# Fitting a minibinder to urease subunit gamma 1

The surface that the binder covers on urease subunit gamma 1 is mostly helical. A strip of leucine, methionine, alanine and valine side chains runs along it, with the start of the chain and a lysine at one end and a cluster of arginines at the other.

Target sequence: MNLTPREKDKLLIAMAAMVARRRLERGVKLNHPEAIALVSDFVVEGARDGRTVAELMEAGAHVITREQVMDGVAEMIRDIQVEATFPDGTKLVTVHEPIR

Starting minibinder, 93 residues: SKLEKELQRELKEGMRILNALSKKDKKILGVIFEKVLDNPNITEKQIIKEVKKDMAKEFPGISDKKILKLFKTGKLFYKILVMNKEVEAKKNQ

Structure prediction before any mutation:
């Protein structure tokens, strides 16, 4: 599954990302939903900060390294699609091969 | 359902609070929220002690008042997680 869940609740994503960041700080490898949440939250926050779709597509692929996730997670996630609100409107951002 | 409507109201309020927080406060909230997840019955005295210990180097002057304000938010986030799990469980029945 390469798409965001049907639930598009930005708060639940942000809460999961908060936990994921804490786990990374402690050296714990992320599971599948934690990795998706962290990349998704990065995109949502970047859009609010006024970064472009092109910038976020590129930068989103450098948020998490393969070493920071559990075995197999990188291969499970081919892309992550995030609906994000930019200053000029809501747009879809797709991060391809988000874990390298 | 009544539970789903309550969840949506709490999600909107939680997002409003989160969007008003500085990056510094969001980081502190992340520490607090993790501790609430690990121990939902954590007390005010305990959270103050643990946050000051964990963030001493990064935020050496953090006040008890700020910790307790963010603790209230962390407990709200925990409530939202519980409510969301209940909503999702009912959808699978």
């Amino acid at each position: 599954m390469n798409l965001t869940p049907r639930e598009k609740d930005k708060l639940l994503i942000a809460m999961a990302a908060m936990v994921a960041r804490r786990r990374l700080e402690r050296g714990v490898k992320l599971n599948h939903p934690e990795a998706i949440a962290l990349v998704s939250d990065f995109v949502v926050e970047g859009a609010r900060d006024g970064r472009t779709v092109a910038e976020l597509m590129e930068a989103g692929a450098h948020v998490i390294t393969r070493e920071q996730v559990m075995d197999g997670v990188a291969e499970m996630i081919r892309d992550i699609q995030v609906e994000a609100t930019f200053p000029d409107g809501t747009k879809l951002v797709t991060v391809h091969e988000p874990i390298r | 359902s009544k539970l789903e409507k309550e969840l949506q109201r709490e999600l909107k309020e939680g997002m409003r609070i989160l969007n008003a927080l500085s990056k510094k406060d969001k980081k502190i909230l992340g520490v607090i929220f993790e501790k609430v997840l690990d121990n939902p019955n954590i007390t005010e005295k305990q959270i103050i002690k643990e946050v000051k210990k964990d963030m001493a180097k990064e935020f050496p002057g953090i006040s008890d008042k700020k910790i307790l304000k963010l603790f209230k938010t962390g407990k709200l986030f925990y409530k939202i997680l519980v409510m969301n799990k209940e909503v999702e469980a009912k959808k699978n029945q």

All structures here are computed, and each change in binding is a prediction model's assessment of that design's interface, with nothing measured.

At the outset, binder L11, M15, L29, F33, F77 and L81 cover the nonpolar strip. Binder E34 pairs with target R22 and R26, and binder K26 with target E45. Every replacement is made in the current lead, the best binder so far, and judged against it.

## L76K+F77Y

What happens when helix 4 takes L76K+F77Y? Computed binding stays about level. Binder position 76 has no lasting contact with the target either way, and Y77 rests on target L11, M15 and M18 just as the phenylalanine does. Neither replacement is kept.

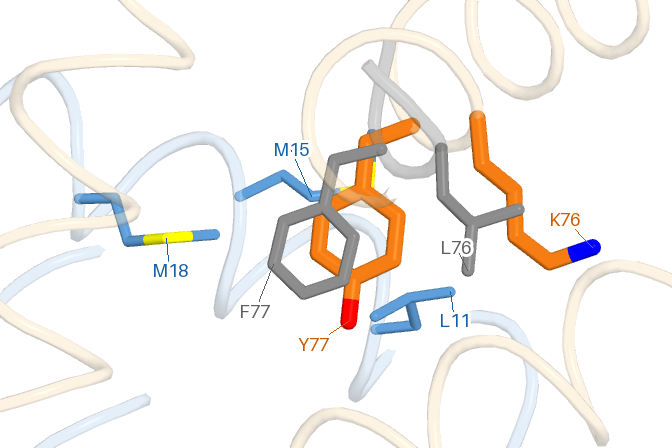
F77Y and L76K with target L11, M15 and M18, showing old side chains in gray, new ones in orange and target residues in blue. Only one of the repeated predictions is pictured each time, with dashes for its possible hydrogen bonds; the text follows the consensus of the predictions, so the two can differ.

## M15A

Does shortening a helix 1 side chain with M15A matter? The modelled interface is essentially as good as before. The alanine only grazes target L11, and binder K26 loses its salt bridge, but binder L37 and I80 meet target V19 and M15, respectively, which may compensate. The current lead stays.

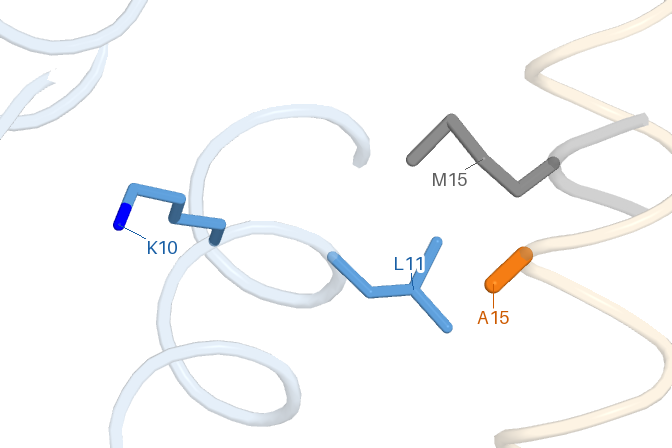
Binder M15A beside target K10 and L11.

## G30Y

How does helix 2 respond to G30Y? The design is predicted to bind far worse. The glycine lies just within reach of target M18 and R22, while the tyrosine presses against M18. Added contacts alone do not explain the drop, though a ring may be too bulky where the helices approach so closely.

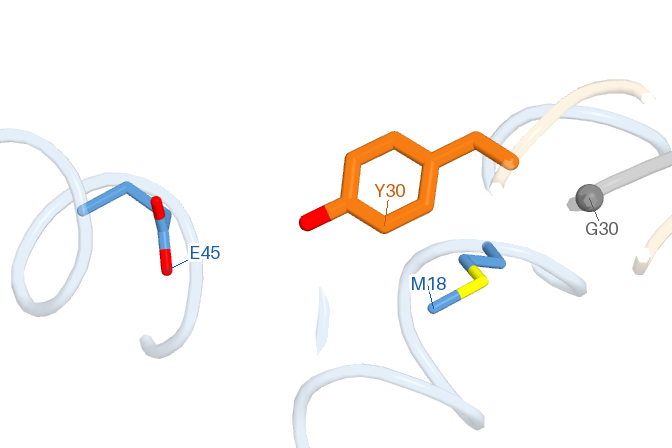
G30Y with target M18 and E45.

## K26Y+V31W+N84K

What comes of K26Y+V31W+N84K? The combination is expected to hurt. Binder Y26 gives up the salt bridge to target E45 for contact with M18 and a hydrogen bond to R21. Binder K84 reaches target L12, and W31 stays on target R22, although binder E34 no longer lies against that arginine. No single replacement can be blamed.

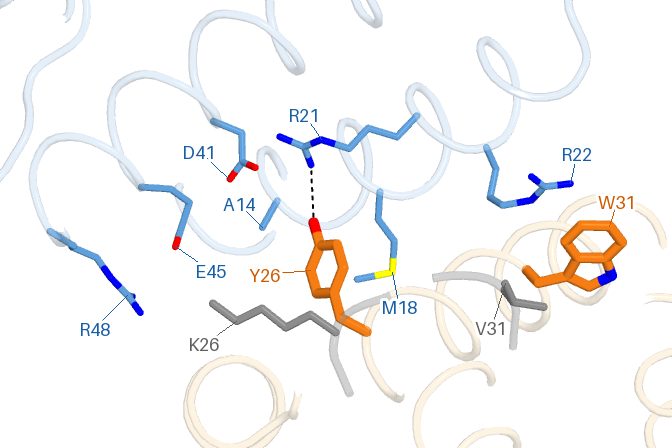
K26Y and V31W amid target residues including M18, R21, R22 and E45.

## K27R+E34D

What if side chains change but charges do not, as in K27R+E34D? Predicted binding hardly moves, and the current lead stands. The shorter binder D34 still bridges to target R22 and R26. Binder R27 pairs with target E25 but also nears the positive R22, so attraction and repulsion may cancel.

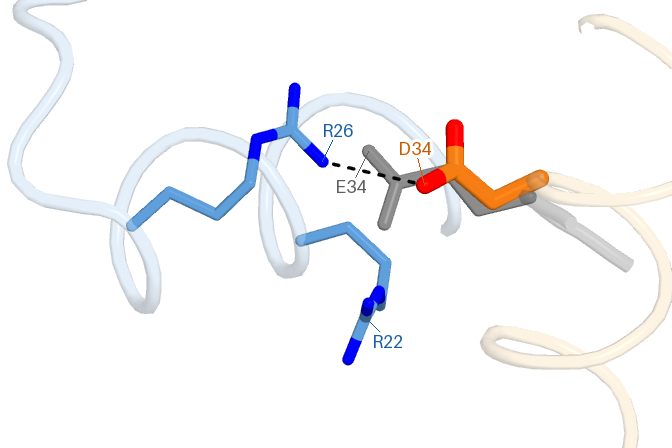
E34D facing target R22 and R26.

## L18F+F33L

Suppose helix 1 gains a ring and helix 2 gives one up, through L18F+F33L: what follows? Binding is expected to be much the same. Binder F18 settles against target L11, A14 and M18, which the leucine only brushes, and binder L33 retains target M15 and V19. The extra contact brings no clear advantage, and the pair is set aside.

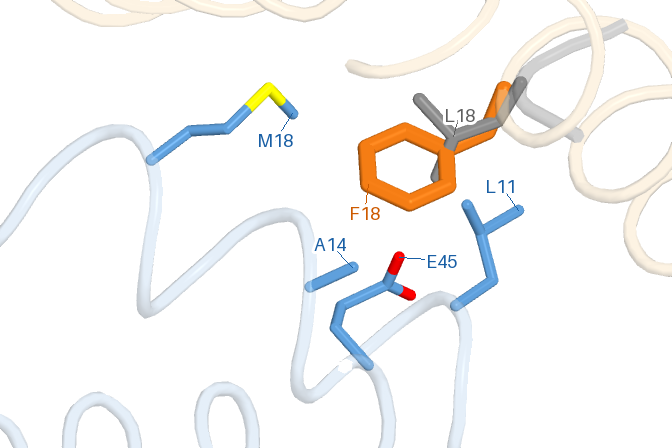
L18F with target L11, A14, M18 and E45.

## F77I

Is one nonpolar side chain equivalent to another in F77I? No, computed binding goes down steeply. Binder F77 lies across target L11, M15 and M18, whereas with isoleucine the binder cannot be placed reliably, leaving no new contacts to read. Since tyrosine is tolerated here, the site probably prefers a flat ring to a shorter, branched chain.

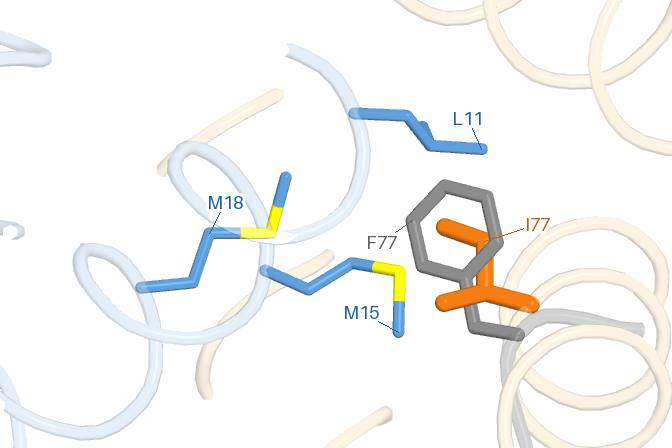
F77I with target L11, M15 and M18.

## I80R

What does I80R do a turn farther along helix 4? The modelled interface deteriorates sharply. The isoleucine skims target L11 and L12, the arginine skims only L11, and binder L81 loses its contact with target M15. A charge beside the nonpolar strip may be costly even where direct contact is light.

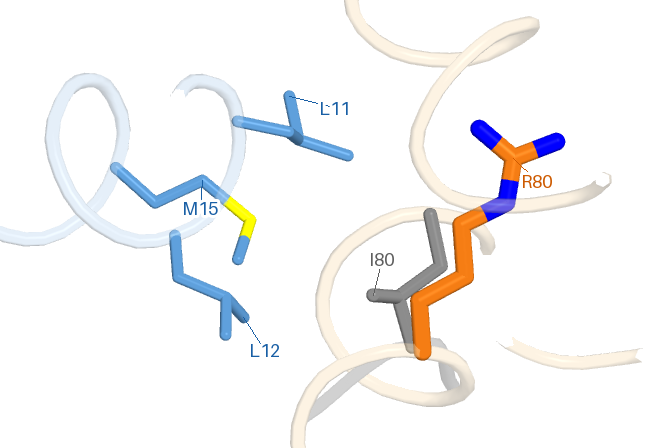
I80R near target L11, L12 and M15.

## F33M

How does the binder fare with F33M? It is predicted to bind better, and this design becomes the current lead. The ring covers target M15 and V19, while the methionine only grazes V19. Elsewhere, however, binder L18 closes onto target L11 and A14, and binder L37 onto target V19. A flexible side chain may let the surrounding helices seat more comfortably.

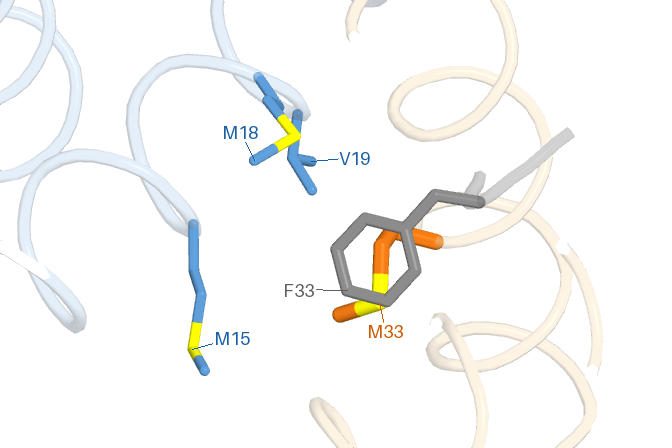
F33M with target M15, M18 and V19.

## L29F+F77I

With M33 in place, what is the effect of L29F+F77I? The pair is predicted to weaken binding greatly. In the current lead, binder L29 meets target M18 and binder F77 meets target L11 and M15; afterward, no trustworthy arrangement emerges. F77I is the likelier cause, given its result alone, and a ring at 29 does not rescue it.

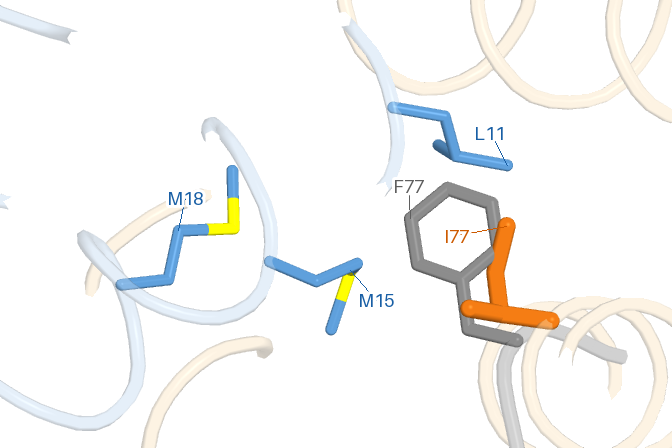
F77I alongside target L11, M15 and M18.

## Q8S

How much does Q8S, early in helix 1, change things? Computed binding is nearly unchanged, so Q8 stays. The glutamine touches target N2 and hydrogen-bonds to the backbone of L3, and serine does neither. Binder L11 regains contact with target L11, perhaps offsetting the loss.

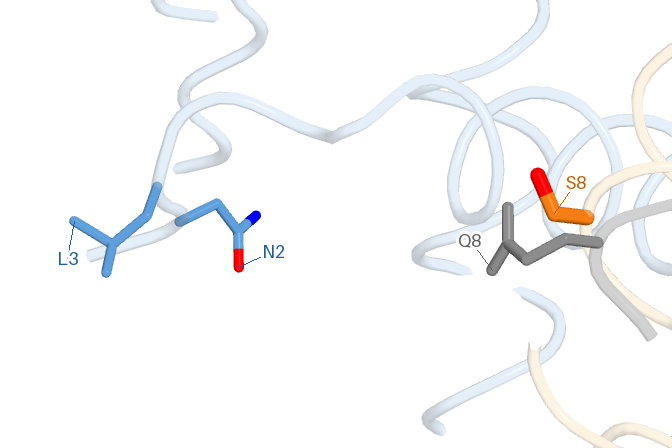
Q8S beside target N2 and L3.

## L29T+V31W+E88W

Where does L29T+V31W+E88W take the interface? It is expected to hurt badly. Binder W31 adds a hydrogen bond to target E25, but binder T29 lets go of target M18, and W88 forfeits the salt bridge to target K8. Either loss could matter, and this design cannot separate them from the added bulk at 31.

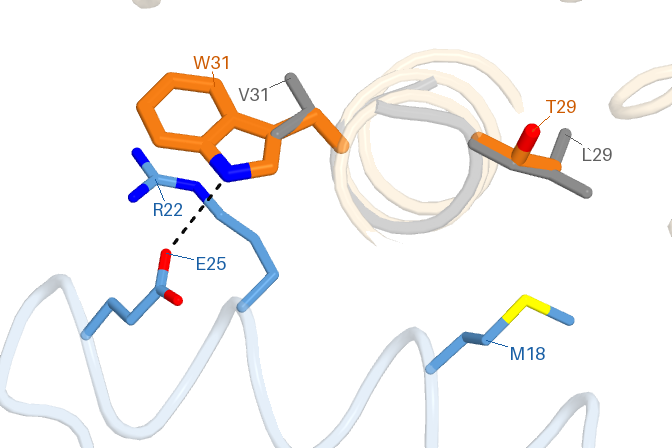
V31W and L29T with target M18, R22 and E25.

## G14L+L18Y+F77Y

What do the larger side chains of G14L+L18Y+F77Y bring? The modelled interface improves, and all three pass into the current lead. Binder L14 lies against target L11 and M15, where glycine offers almost nothing. Binder Y18 extends its reach from target L11 and A14 to M15 and M18, while Y77 keeps target M15.

Binder I80 and L81 withdraw from target M15, so helix 1 appears to take over part of the strip from helix 4, and binder K26 loses its bridge to target E45. The gain belongs to the replacements as a group.

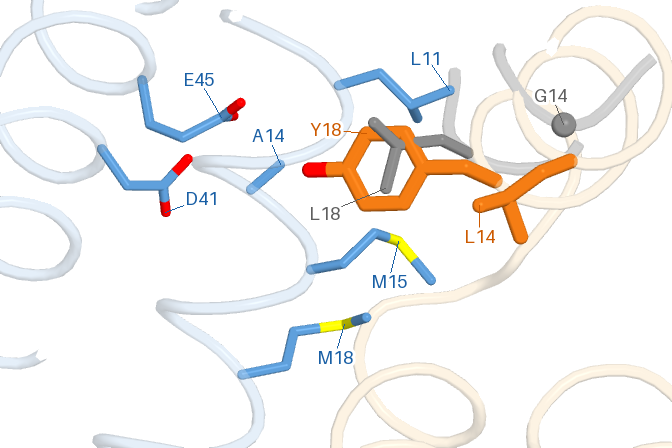
L18Y and G14L among target residues including L11, A14, M15 and M18.

## M15E+L29R

What happens when M15E+L29R makes two nonpolar positions charged? Computed binding falls a long way. Binder E15 keeps target L11 but loses L3, and binder R29 still lies on target M18, which binder K26 now leaves. Neither new charge finds a salt bridge across the interface, so the likely penalty is shielding charges from water against nonpolar groups.

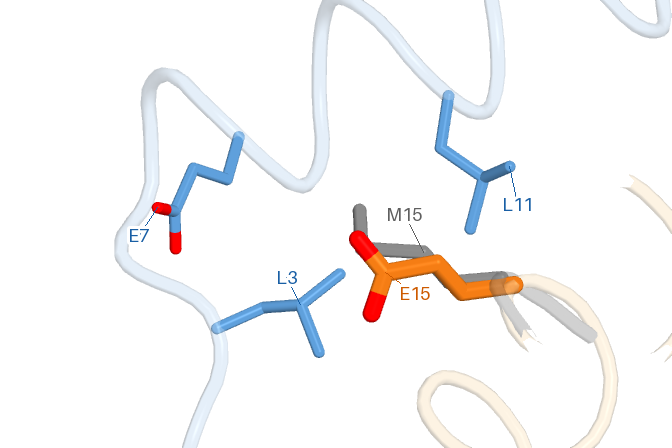
Binder M15E with target L3, E7 and L11.

## K26E+K53R

And if two lysines are exchanged in K26E+K53R? This is predicted to strengthen binding, and both replacements join the current lead. Binder E26 touches target M18 as the lysine does, and position 53, on helix 3, makes no stable target contact. The new feature is a hydrogen bond from binder Y18 to target E45. Glutamate might also suit nearby target R21, but neither replacement is tested alone.

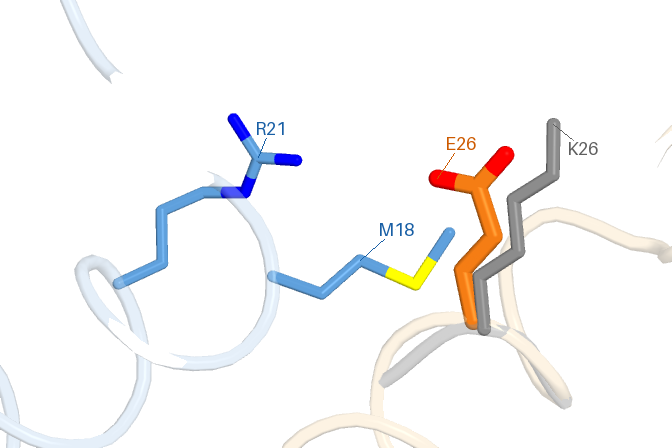
K26E with target M18 and R21.

## E34Q

Does removing a charge with E34Q make a difference? Yes, the design is predicted to bind worse. Binder E34 now forms salt bridges with target R22, R23 and R26, while glutamine merely rests against V19 and R23. The links from binder Y18 to target E45 and binder D54 to target R22 also vanish. Together with the earlier tolerance of aspartate, this suggests that charge matters more than length.

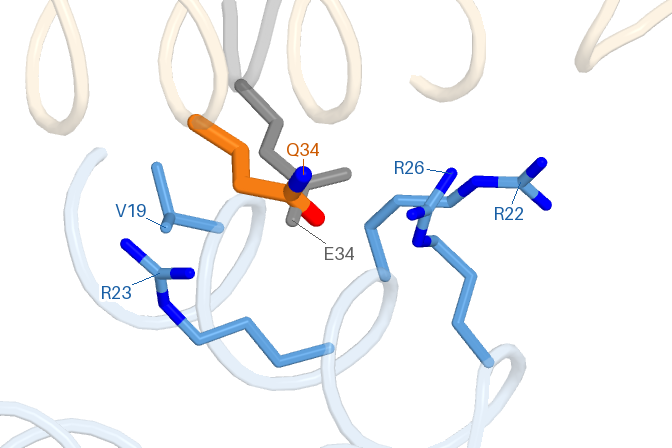
E34Q with target V19, R22, R23 and R26.

## L11K+K12E+K27E

How does the target receive the rearranged charges of L11K+K12E+K27E? The modelled interface deteriorates severely. Binder K11 pairs with target D9, and binder E12 with target K8. Yet binder positions 8 and 12 lose their grip on the target's first residues, and E27 drops the bridge to target E25. The new salt bridges apparently fail to repay what is displaced.

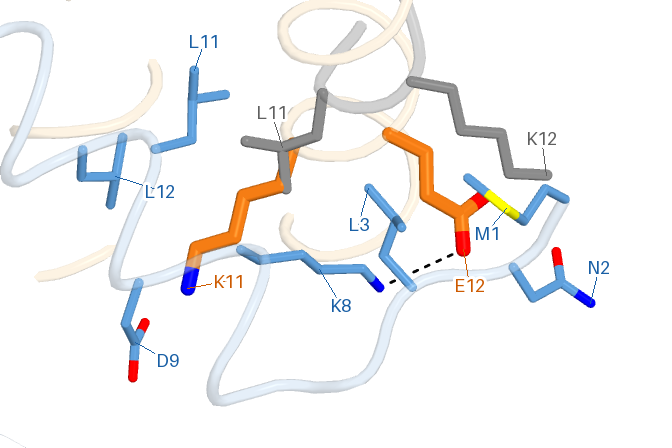
Binder L11K and K12E with target residues including M1, N2, L3, K8 and D9.

## L29M

What about L29M on its own? It is expected to make little difference, and L29 is retained. Both side chains lean on target M18, consistent with a site that accepts a nonpolar chain of roughly this size.

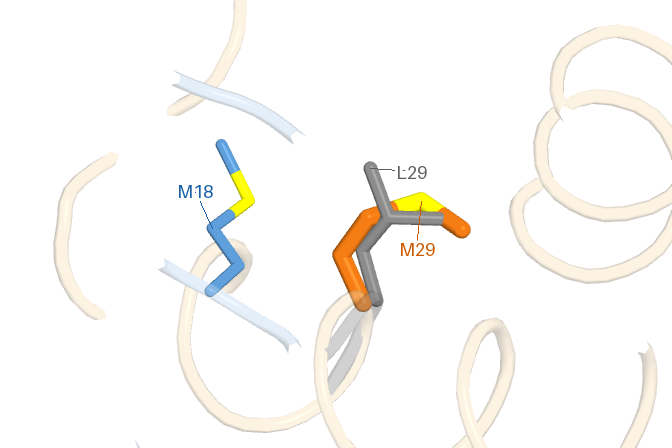
L29M next to target M18.

## M15V+E34Q+E88Q

What results from M15V+E34Q+E88Q? Computed binding goes down by a wide margin. Binder V15 keeps target L3 and L11, but Q34 trades its salt bridges for a hydrogen bond to target R26, and Q88 scarcely reaches target K8. Binder Y18 also slips off target A14 and M15. The drop exceeds that of E34Q alone, suggesting a further cost from M15V, E88Q or both.

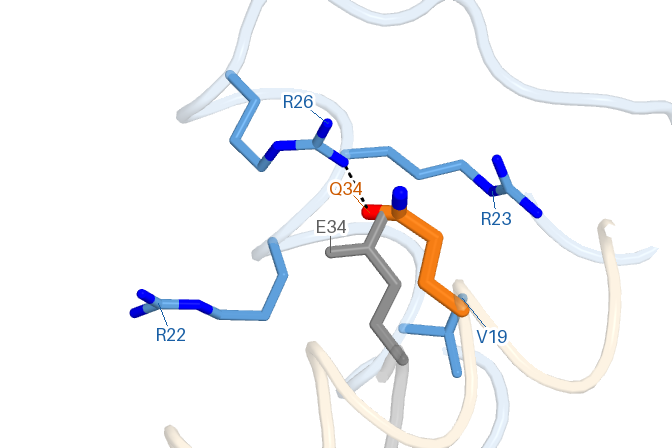
E34Q shown against target V19, R22, R23 and R26.

## The resulting binder and its target

The best design overall carries G14L+L18Y+K26E+F33M+K53R+F77Y and is predicted to bind far better than the starting one.

Final sequence: SKLEKELQRELKELMRIYNALSKKDEKILGVIMEKVLDNPNITEKQIIKEVKRDMAKEFPGISDKKILKLFKTGKLYYKILVMNKEVEAKKNQ

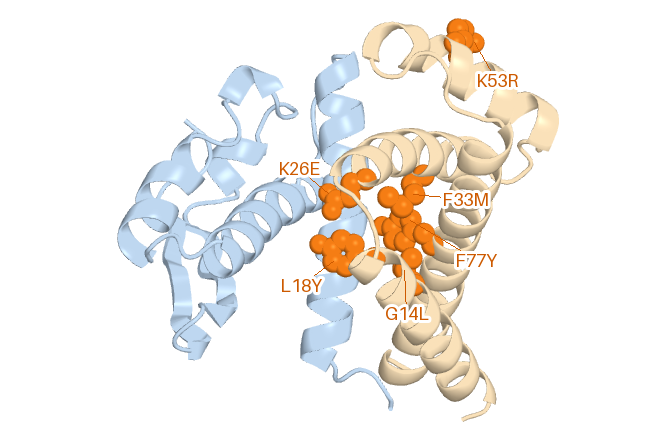
The whole final complex, with the target in pale blue, the binder in pale orange and side chains that differ from the start as orange spheres.

The predictions favor broad nonpolar coverage of target L11, A14, M15, M18 and V19. On the binder, that means leucine at 14 together with tyrosine at 18, whose hydroxyl can reach target E45, along with leucine or methionine at 29 and an aromatic ring at 77. Methionine is favored at 33, the only replacement predicted to help on its own.

Around this core, the predictions favor complementary charges. An acid at binder 34 faces target R22, R23 and R26, supported by binder D38 and D54. Binder K27 pairs with target E25, binder E88 with target K8, and binder K12 holds the start of the target chain, though these three are only tested in combinations. The same caution applies to the favored pair E26 and R53.

The choices to avoid, by these predictions, are a bulky ring at binder 30, isoleucine at 77, arginine at 80 and a neutral amide at 34. Charges at binder 15 and 29, against the nonpolar strip, are also disfavored when introduced together.